Fitting a helical minibinder to a STAS/SEC14 domain protein

This site on a STAS/SEC14 domain-containing protein from Candidatus Lokiarchaeota mixes exposed leucines and phenylalanines with acidic side chains and an arginine. A binder must cover the greasy surface without stranding the neighbouring charges away from water. All structures and outcomes here are computed, so each verdict reflects prediction rather than measurement.

Target sequence: MYKIEKIGEFHFYLKVLGTFPPSVAERFIEDFNEKTNQLEKFSVIIDGLDFILLNLKSFEIILDFLKKNNERLVRSSYIVADNPVLNTEIQFLLDRAESPKRKLVNNFDEAKEWIGIEKIVIKKDQ

Starting binder sequence: SKEERERKRKRDFKRLKKLIRLFKPTKKESKRLIRQGKIPKSKRLSTEEQLEIQMENVKWFYRDFARKFGKESPEEVEELKRMVEEVEAQ

Predicted complex (target, then binder):
């Protein structure tokens, strides 16, 4: 499943959980686009601490989505659990998205620093 | 560009080797724990399913590399193939 929370005028917190199958990835894209279609630019924290396993079809869907949003993206931070296989797979995703604005980080402090919201409190329950 | 393509090939080769190297001991250890009955019954099928999916991911990334770069770097493809086959046979 996923969660999208606006945490500032141009800043969003996204949570991705479990295996994130293709139907969920498609719903996420529709939902995110609806929430951001009025914005010229945005920044995102992707909380993947409860993300367990990469689905390849979802990988392809999300990669296409990231590439289409490279111009509108200011910065994004990705947080993944301490799972070396999964971390490497996410590195593949970010490499292929081809944007220096997207960064895999180690914790929420680094994530906030990268997108420039160090002072903003993010709700992390659920 | 030719330089950009070569940079991507080298990066992908390095990442794929890392992925395979990280998965090999994970698969081996998980299978050992399953055989020894140290994984609870309720989690055993889930663990086996996750390993199958992760193996399919490894194979997909290998096939994608081979499709893109097989003519340019047959030696890298063959090295990756041997690594994938070794992990799959485990």

The 90-residue binder lays its first helix across target V85, F92 and D95, and its second against target L53, L56 and F59. Residues belong to the binder unless marked as the target's. Each variant is built on, and compared with, the best design so far, called the incumbent.

1. The variant with N57R and F61Y, modelled with the target, is seemingly a far weaker binder. In the second helix, N57 hydrogen-bonds to target E89 and the backbone of target L54, while F61 nestles among target L54, F59, F92 and R96. The variant cannot be placed reliably. A long arginine or an added hydroxyl may fit poorly here, but their effects cannot be separated.

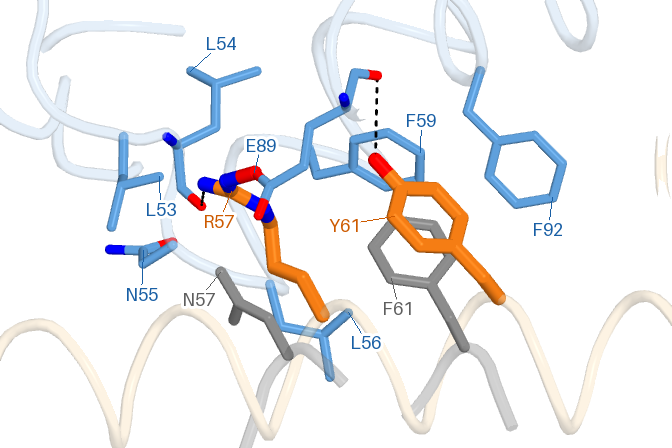
N57R and F61Y near target L54, L56, F59, E89 and F92, with old side chains gray, new ones orange and target residues blue. Dashes in these pictures mark polar contacts in a single prediction; some don't hold up in repeat predictions, and the text doesn't count them.

2. Binding is evaluated for K8R with F61V, which is predicted to hurt it badly. K8, in the first helix, originally forms a salt bridge with target E98, but the variant has no dependable docking position. Arginine preserves the charge, so losing the aromatic ring at 61 is the likelier, though unproven, cause.

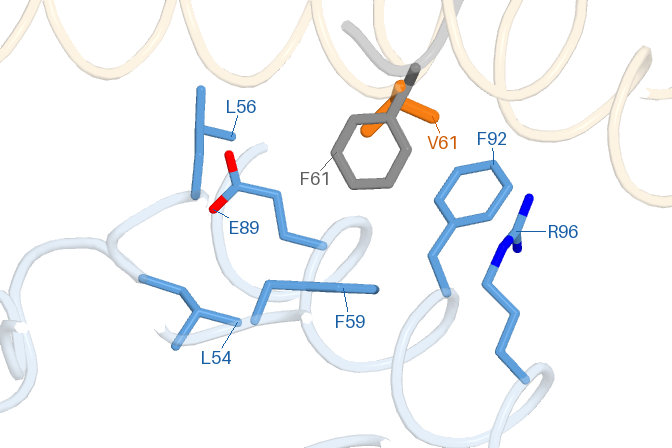
F61V among target L54, L56, F59, F92 and R96.

3. With L16F and L19R, predicted affinity is far lower than the incumbent's. These first-helix leucines cover the target, L16 resting on target F92 and L19 on target V85, T88 and E89. No trustworthy complex emerges, perhaps because the ring crowds the interface or the arginine brings charge onto a partly nonpolar surface.

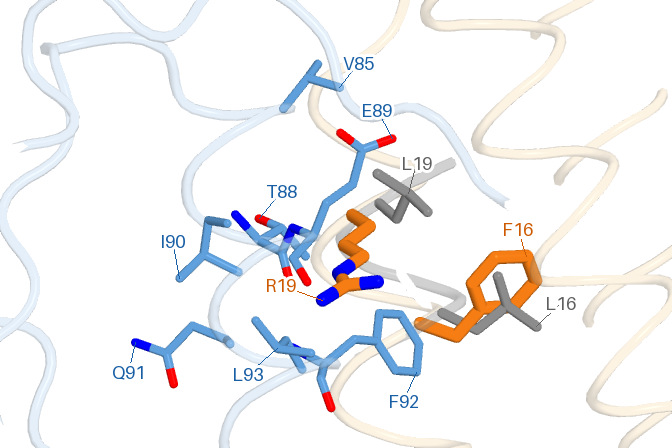
L16F and L19R laid onto the earlier design's pose, near target V85, T88, E89 and F92.

4. The predicted effect of I53Q on binding is positive. Both side chains lie against target L53 from the second helix, showing that glutamine can pack despite its polar tip. New contacts appear elsewhere: R32 meets target V85, I34 meets target I52, and the L33 backbone hydrogen-bonds to target N83. The binder may settle a little differently. This variant becomes the incumbent.

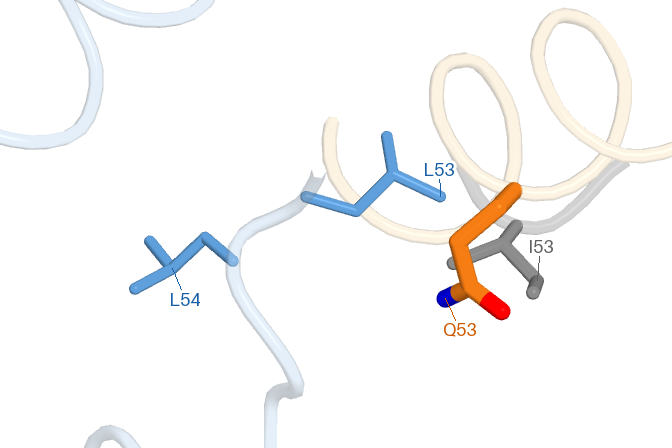
I53Q beside target L53 and L54.

5. For L16W with W60M, the computed verdict is a large loss. L16 touches target F92, and W60 in the second helix spans target L56, F59 and E60 in the starting design. The variant's placement is uncertain. Excess bulk at 16, lost aromatic surface at 60, or both could be responsible.

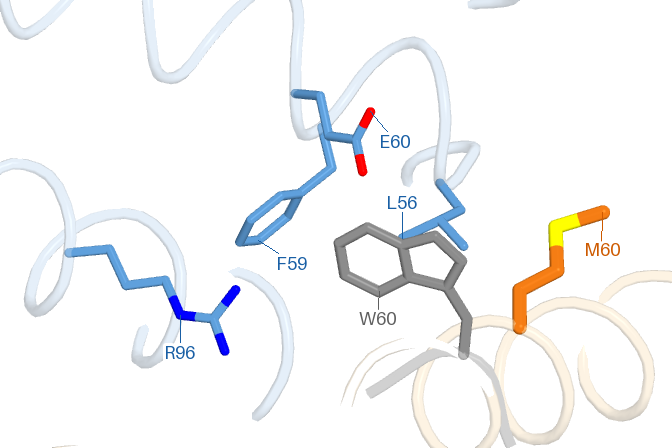
W60M near target L56, F59, E60 and R96.

6. The modelled R32E variant appears to be a weaker binder. R32, in the first helix, leans on target V85 and makes a backbone hydrogen bond to target N83. Glutamate holds no lasting contact, and neighbouring L33 and I34 lose contacts too. An acid may be unwelcome near this already acidic surface.

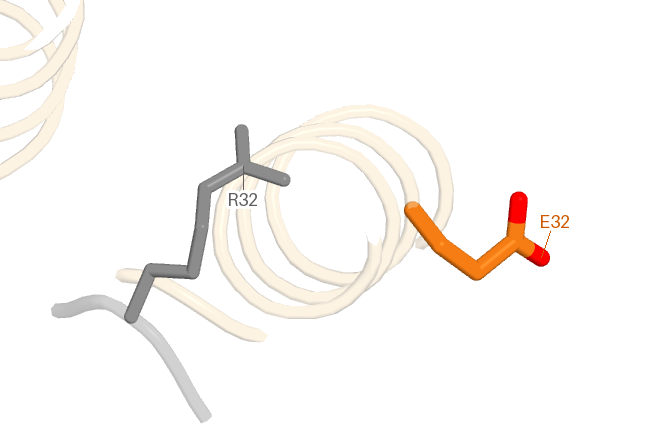
R32E, with the old binder laid onto the new pose and no target residue close enough to draw.

7. K8E is evaluated next and is predicted to hurt binding. The salt bridge to target E98 disappears, as expected when a base becomes an acid. Distant contacts with target V85 and N83 also go, suggesting that this charge pair helps position the whole helix.

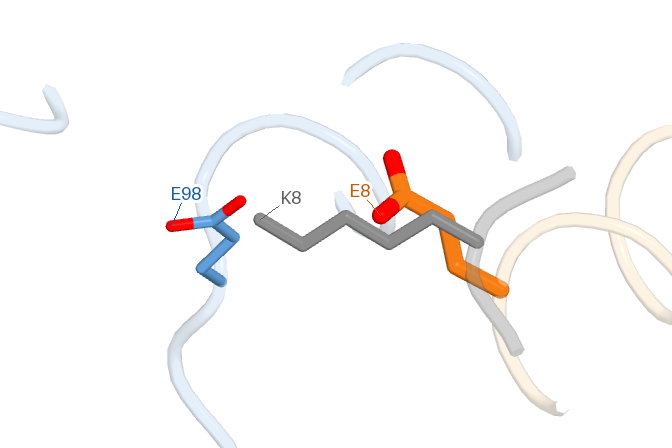
K8E beside target E98.

8. With L16R and E56K, expected affinity is far lower. L16 offers target F92 a nonpolar partner, whereas E56 in the second helix only grazes target L56. No reliable arrangement is found for the variant. Burying a charge at 16 is a plausible cause, although neither mutation is tested alone.

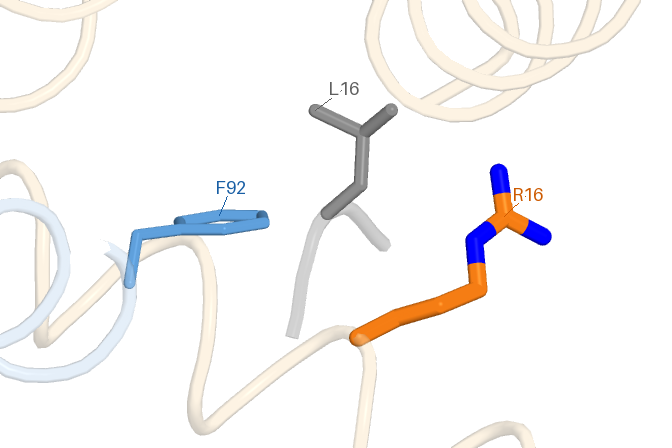
L16R laid onto the earlier design's pose, beside target F92.

9. The computed effect of R15I on binding is negative. This first-helix arginine does two jobs, lying along target Q91, F92 and D95 while pairing its charge with that aspartate. Isoleucine keeps only the contact with target F92, apparently lacking the reach and charge for the rest.

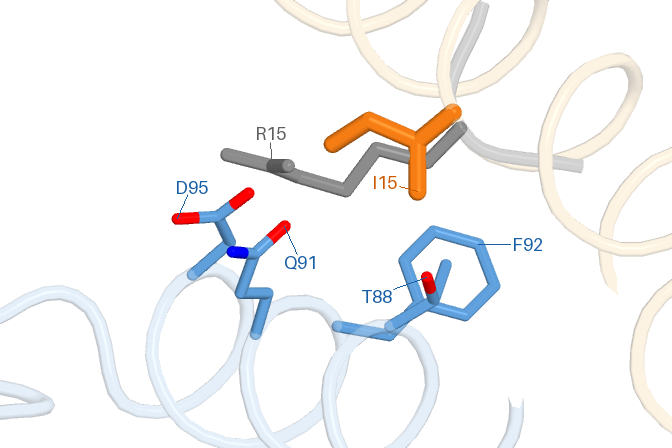
R15I near target T88, Q91, F92 and D95.

10. For I34H with Q50M, the predicted verdict is neutral. Histidine gives up the first-helix contacts of I34 with target I52, N83 and L86. In the second helix, Q50 brushes target L53, and methionine brushes target I52 as well. L19 regains contact with target E89, while other contacts, including the K8 salt bridge, vanish. These changes do not readily explain the tie, and the incumbent stays.

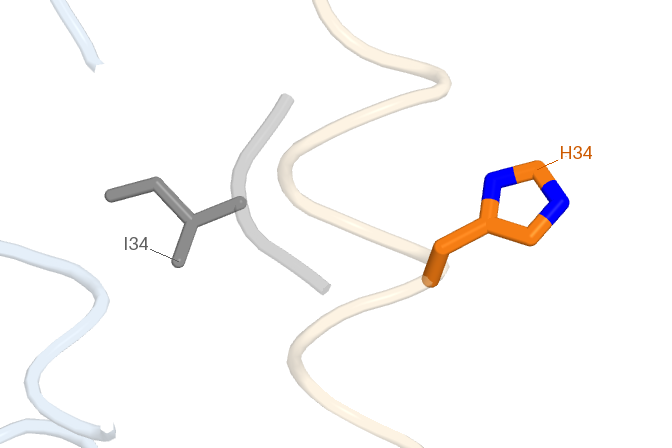
I34H, with the old binder laid onto the new pose and no target residue within drawing range.

11. In the modelled complex, the K68D variant seems a far weaker binder. K68, in the second helix, sits near the like-charged target R96, so an acid looks attractive on paper. Yet aspartate finds no stable partner, and the K8 salt bridge and contacts with target V85 are lost. Local charge alone does not explain this result.

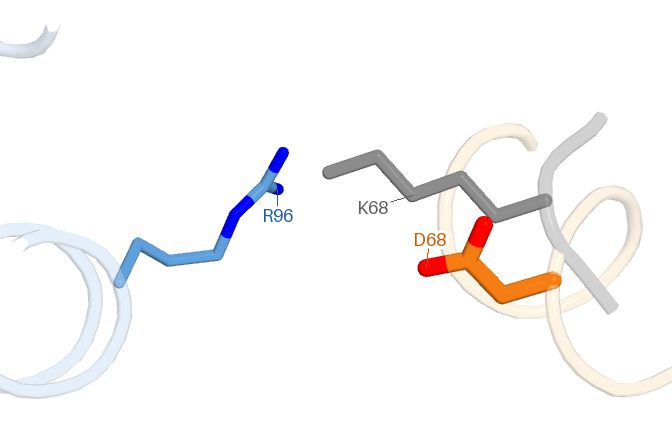
K68D beside target R96.

12. Binding is computed for K8A, which hurts it. Alanine cannot pair with target E98, and new contacts from T26 to target V85 and from Q50 to the backbone of target I52 come with losses elsewhere. Since both removing and reversing the charge are costly, a positive side chain at 8 probably matters in itself.

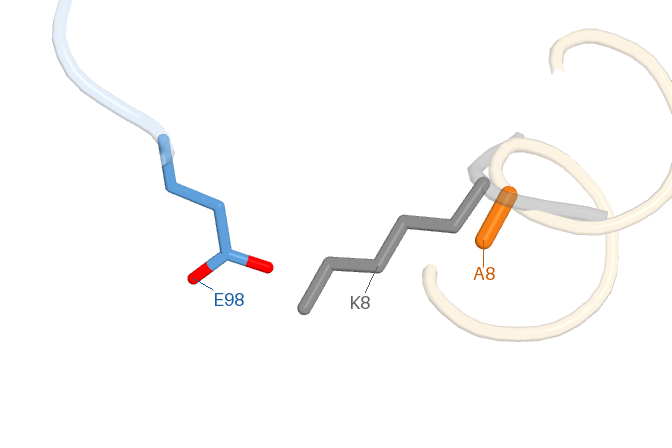
K8A beside target E98.

13. With L22A and E48L, predicted affinity is higher than the incumbent's. In the first helix, the smaller A22 still touches target P84 and V85. Position 48, in the second, has no persistent contact before or after. The contacts gained with I53Q disappear, so the interface offers no clear explanation, though less crowding or less negative charge might help. Both mutations are carried forward.

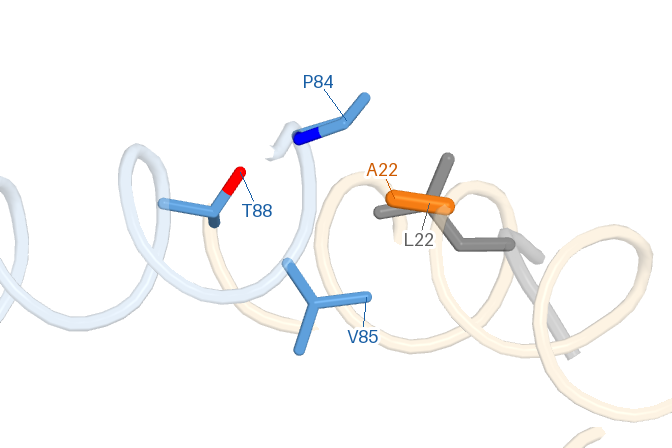
L22A near target P84, V85 and T88.

14. The modelled effect of E6K on binding is positive. Neither side chain at this first-helix position engages the target steadily, but R11 gains a salt bridge to target E98, D12 another to target R96, and K18 a hydrogen bond to target Q91. Q54 and F61 lose some packing. The charge reversal may act indirectly, favoring this helix's approach to an acidic surface. E6K joins the incumbent.

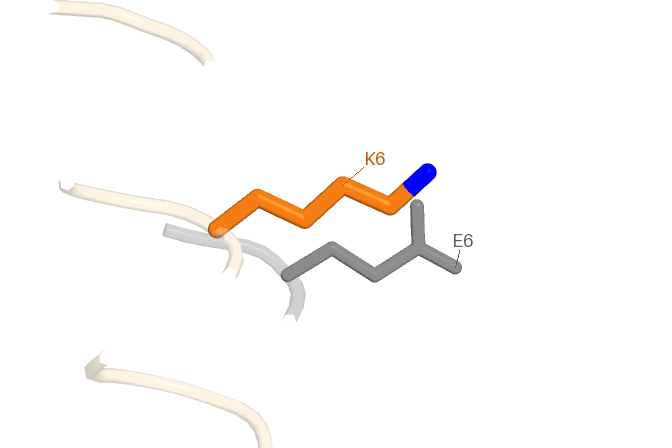
E6K, with no target residue near enough to show.

15. For Q53L, the computed verdict is a large loss. Leucine still rests on target L53, but R11 loses its bridge to target E98, and the loop residue K43 lets go of target L49 and D50. Glutamine outperforms both isoleucine and leucine here, suggesting that its polar tip supports a better overall fit.

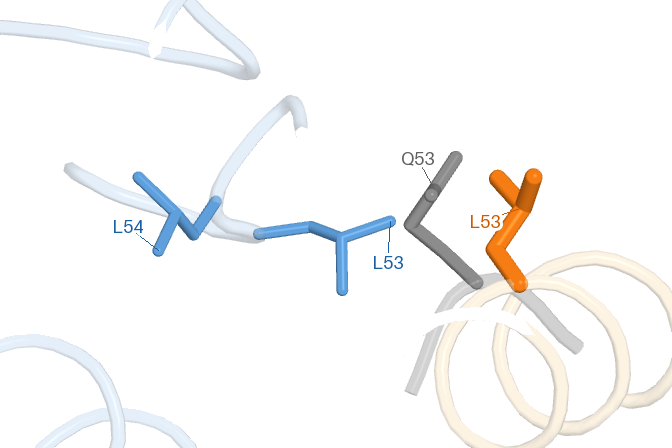
Q53L beside target L53 and L54.

16. The variant with R15F and N57D is modelled as a far weaker binder. Phenylalanine touches target T88 and F92 but forfeits arginine's polar bonds to target Q91 and D95. Aspartate stays against target L56 but loses the hydrogen bonds to target L54 and E89, probably because it lacks asparagine's donor group. The binder shifts position, and neither mutation can be blamed alone.

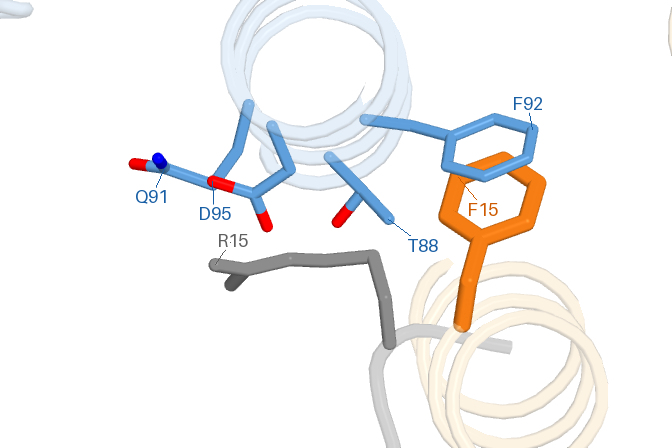
R15F near target T88, Q91, F92 and D95.

The best design combines E6K, L22A, E48L and I53Q. It is predicted to bind far better than the start, with a confidently modelled interface.

Final binder sequence: SKEERKRKRKRDFKRLKKLIRAFKPTKKESKRLIRQGKIPKSKRLSTLEQLEQQMENVKWFYRDFARKFGKESPEEVEELKRMVEEVEAQ

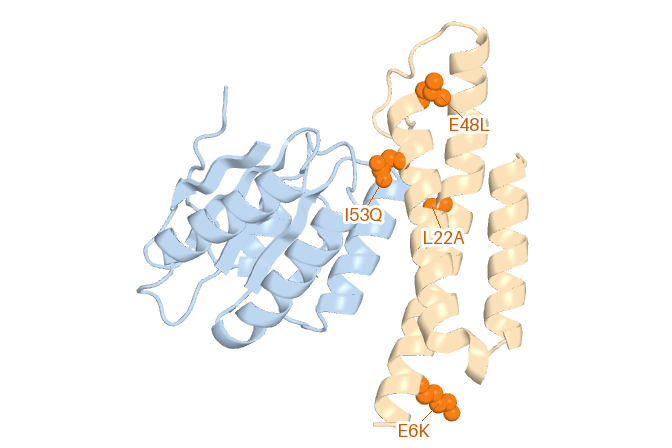
The final complex, with the target pale blue, the binder pale orange and side chains that differ from the start as orange spheres.

The predictions favor a nonpolar centre, with L16 and L19 against target F92, W60 against target L56, and F61 among target L56, F59 and F92. Beside them, N57 supplies an amide for target E89 and the backbone of target L54. Every variant altering these positions fares far worse, though always with two mutations, so the case for each individual residue is an inference.

Around that centre, the predictions favor long, positive side chains at 8 and 15, facing target E98 and D95. They also favor lysine over glutamate at 6, glutamine over a branched hydrocarbon at 53, and A22 together with L48. They argue against acids at 8, 32 and 68, and against adding bulk or charge to the centre. Above all, they favor judging a mutation across the whole interface, because its largest effects can appear well away from the changed side chain.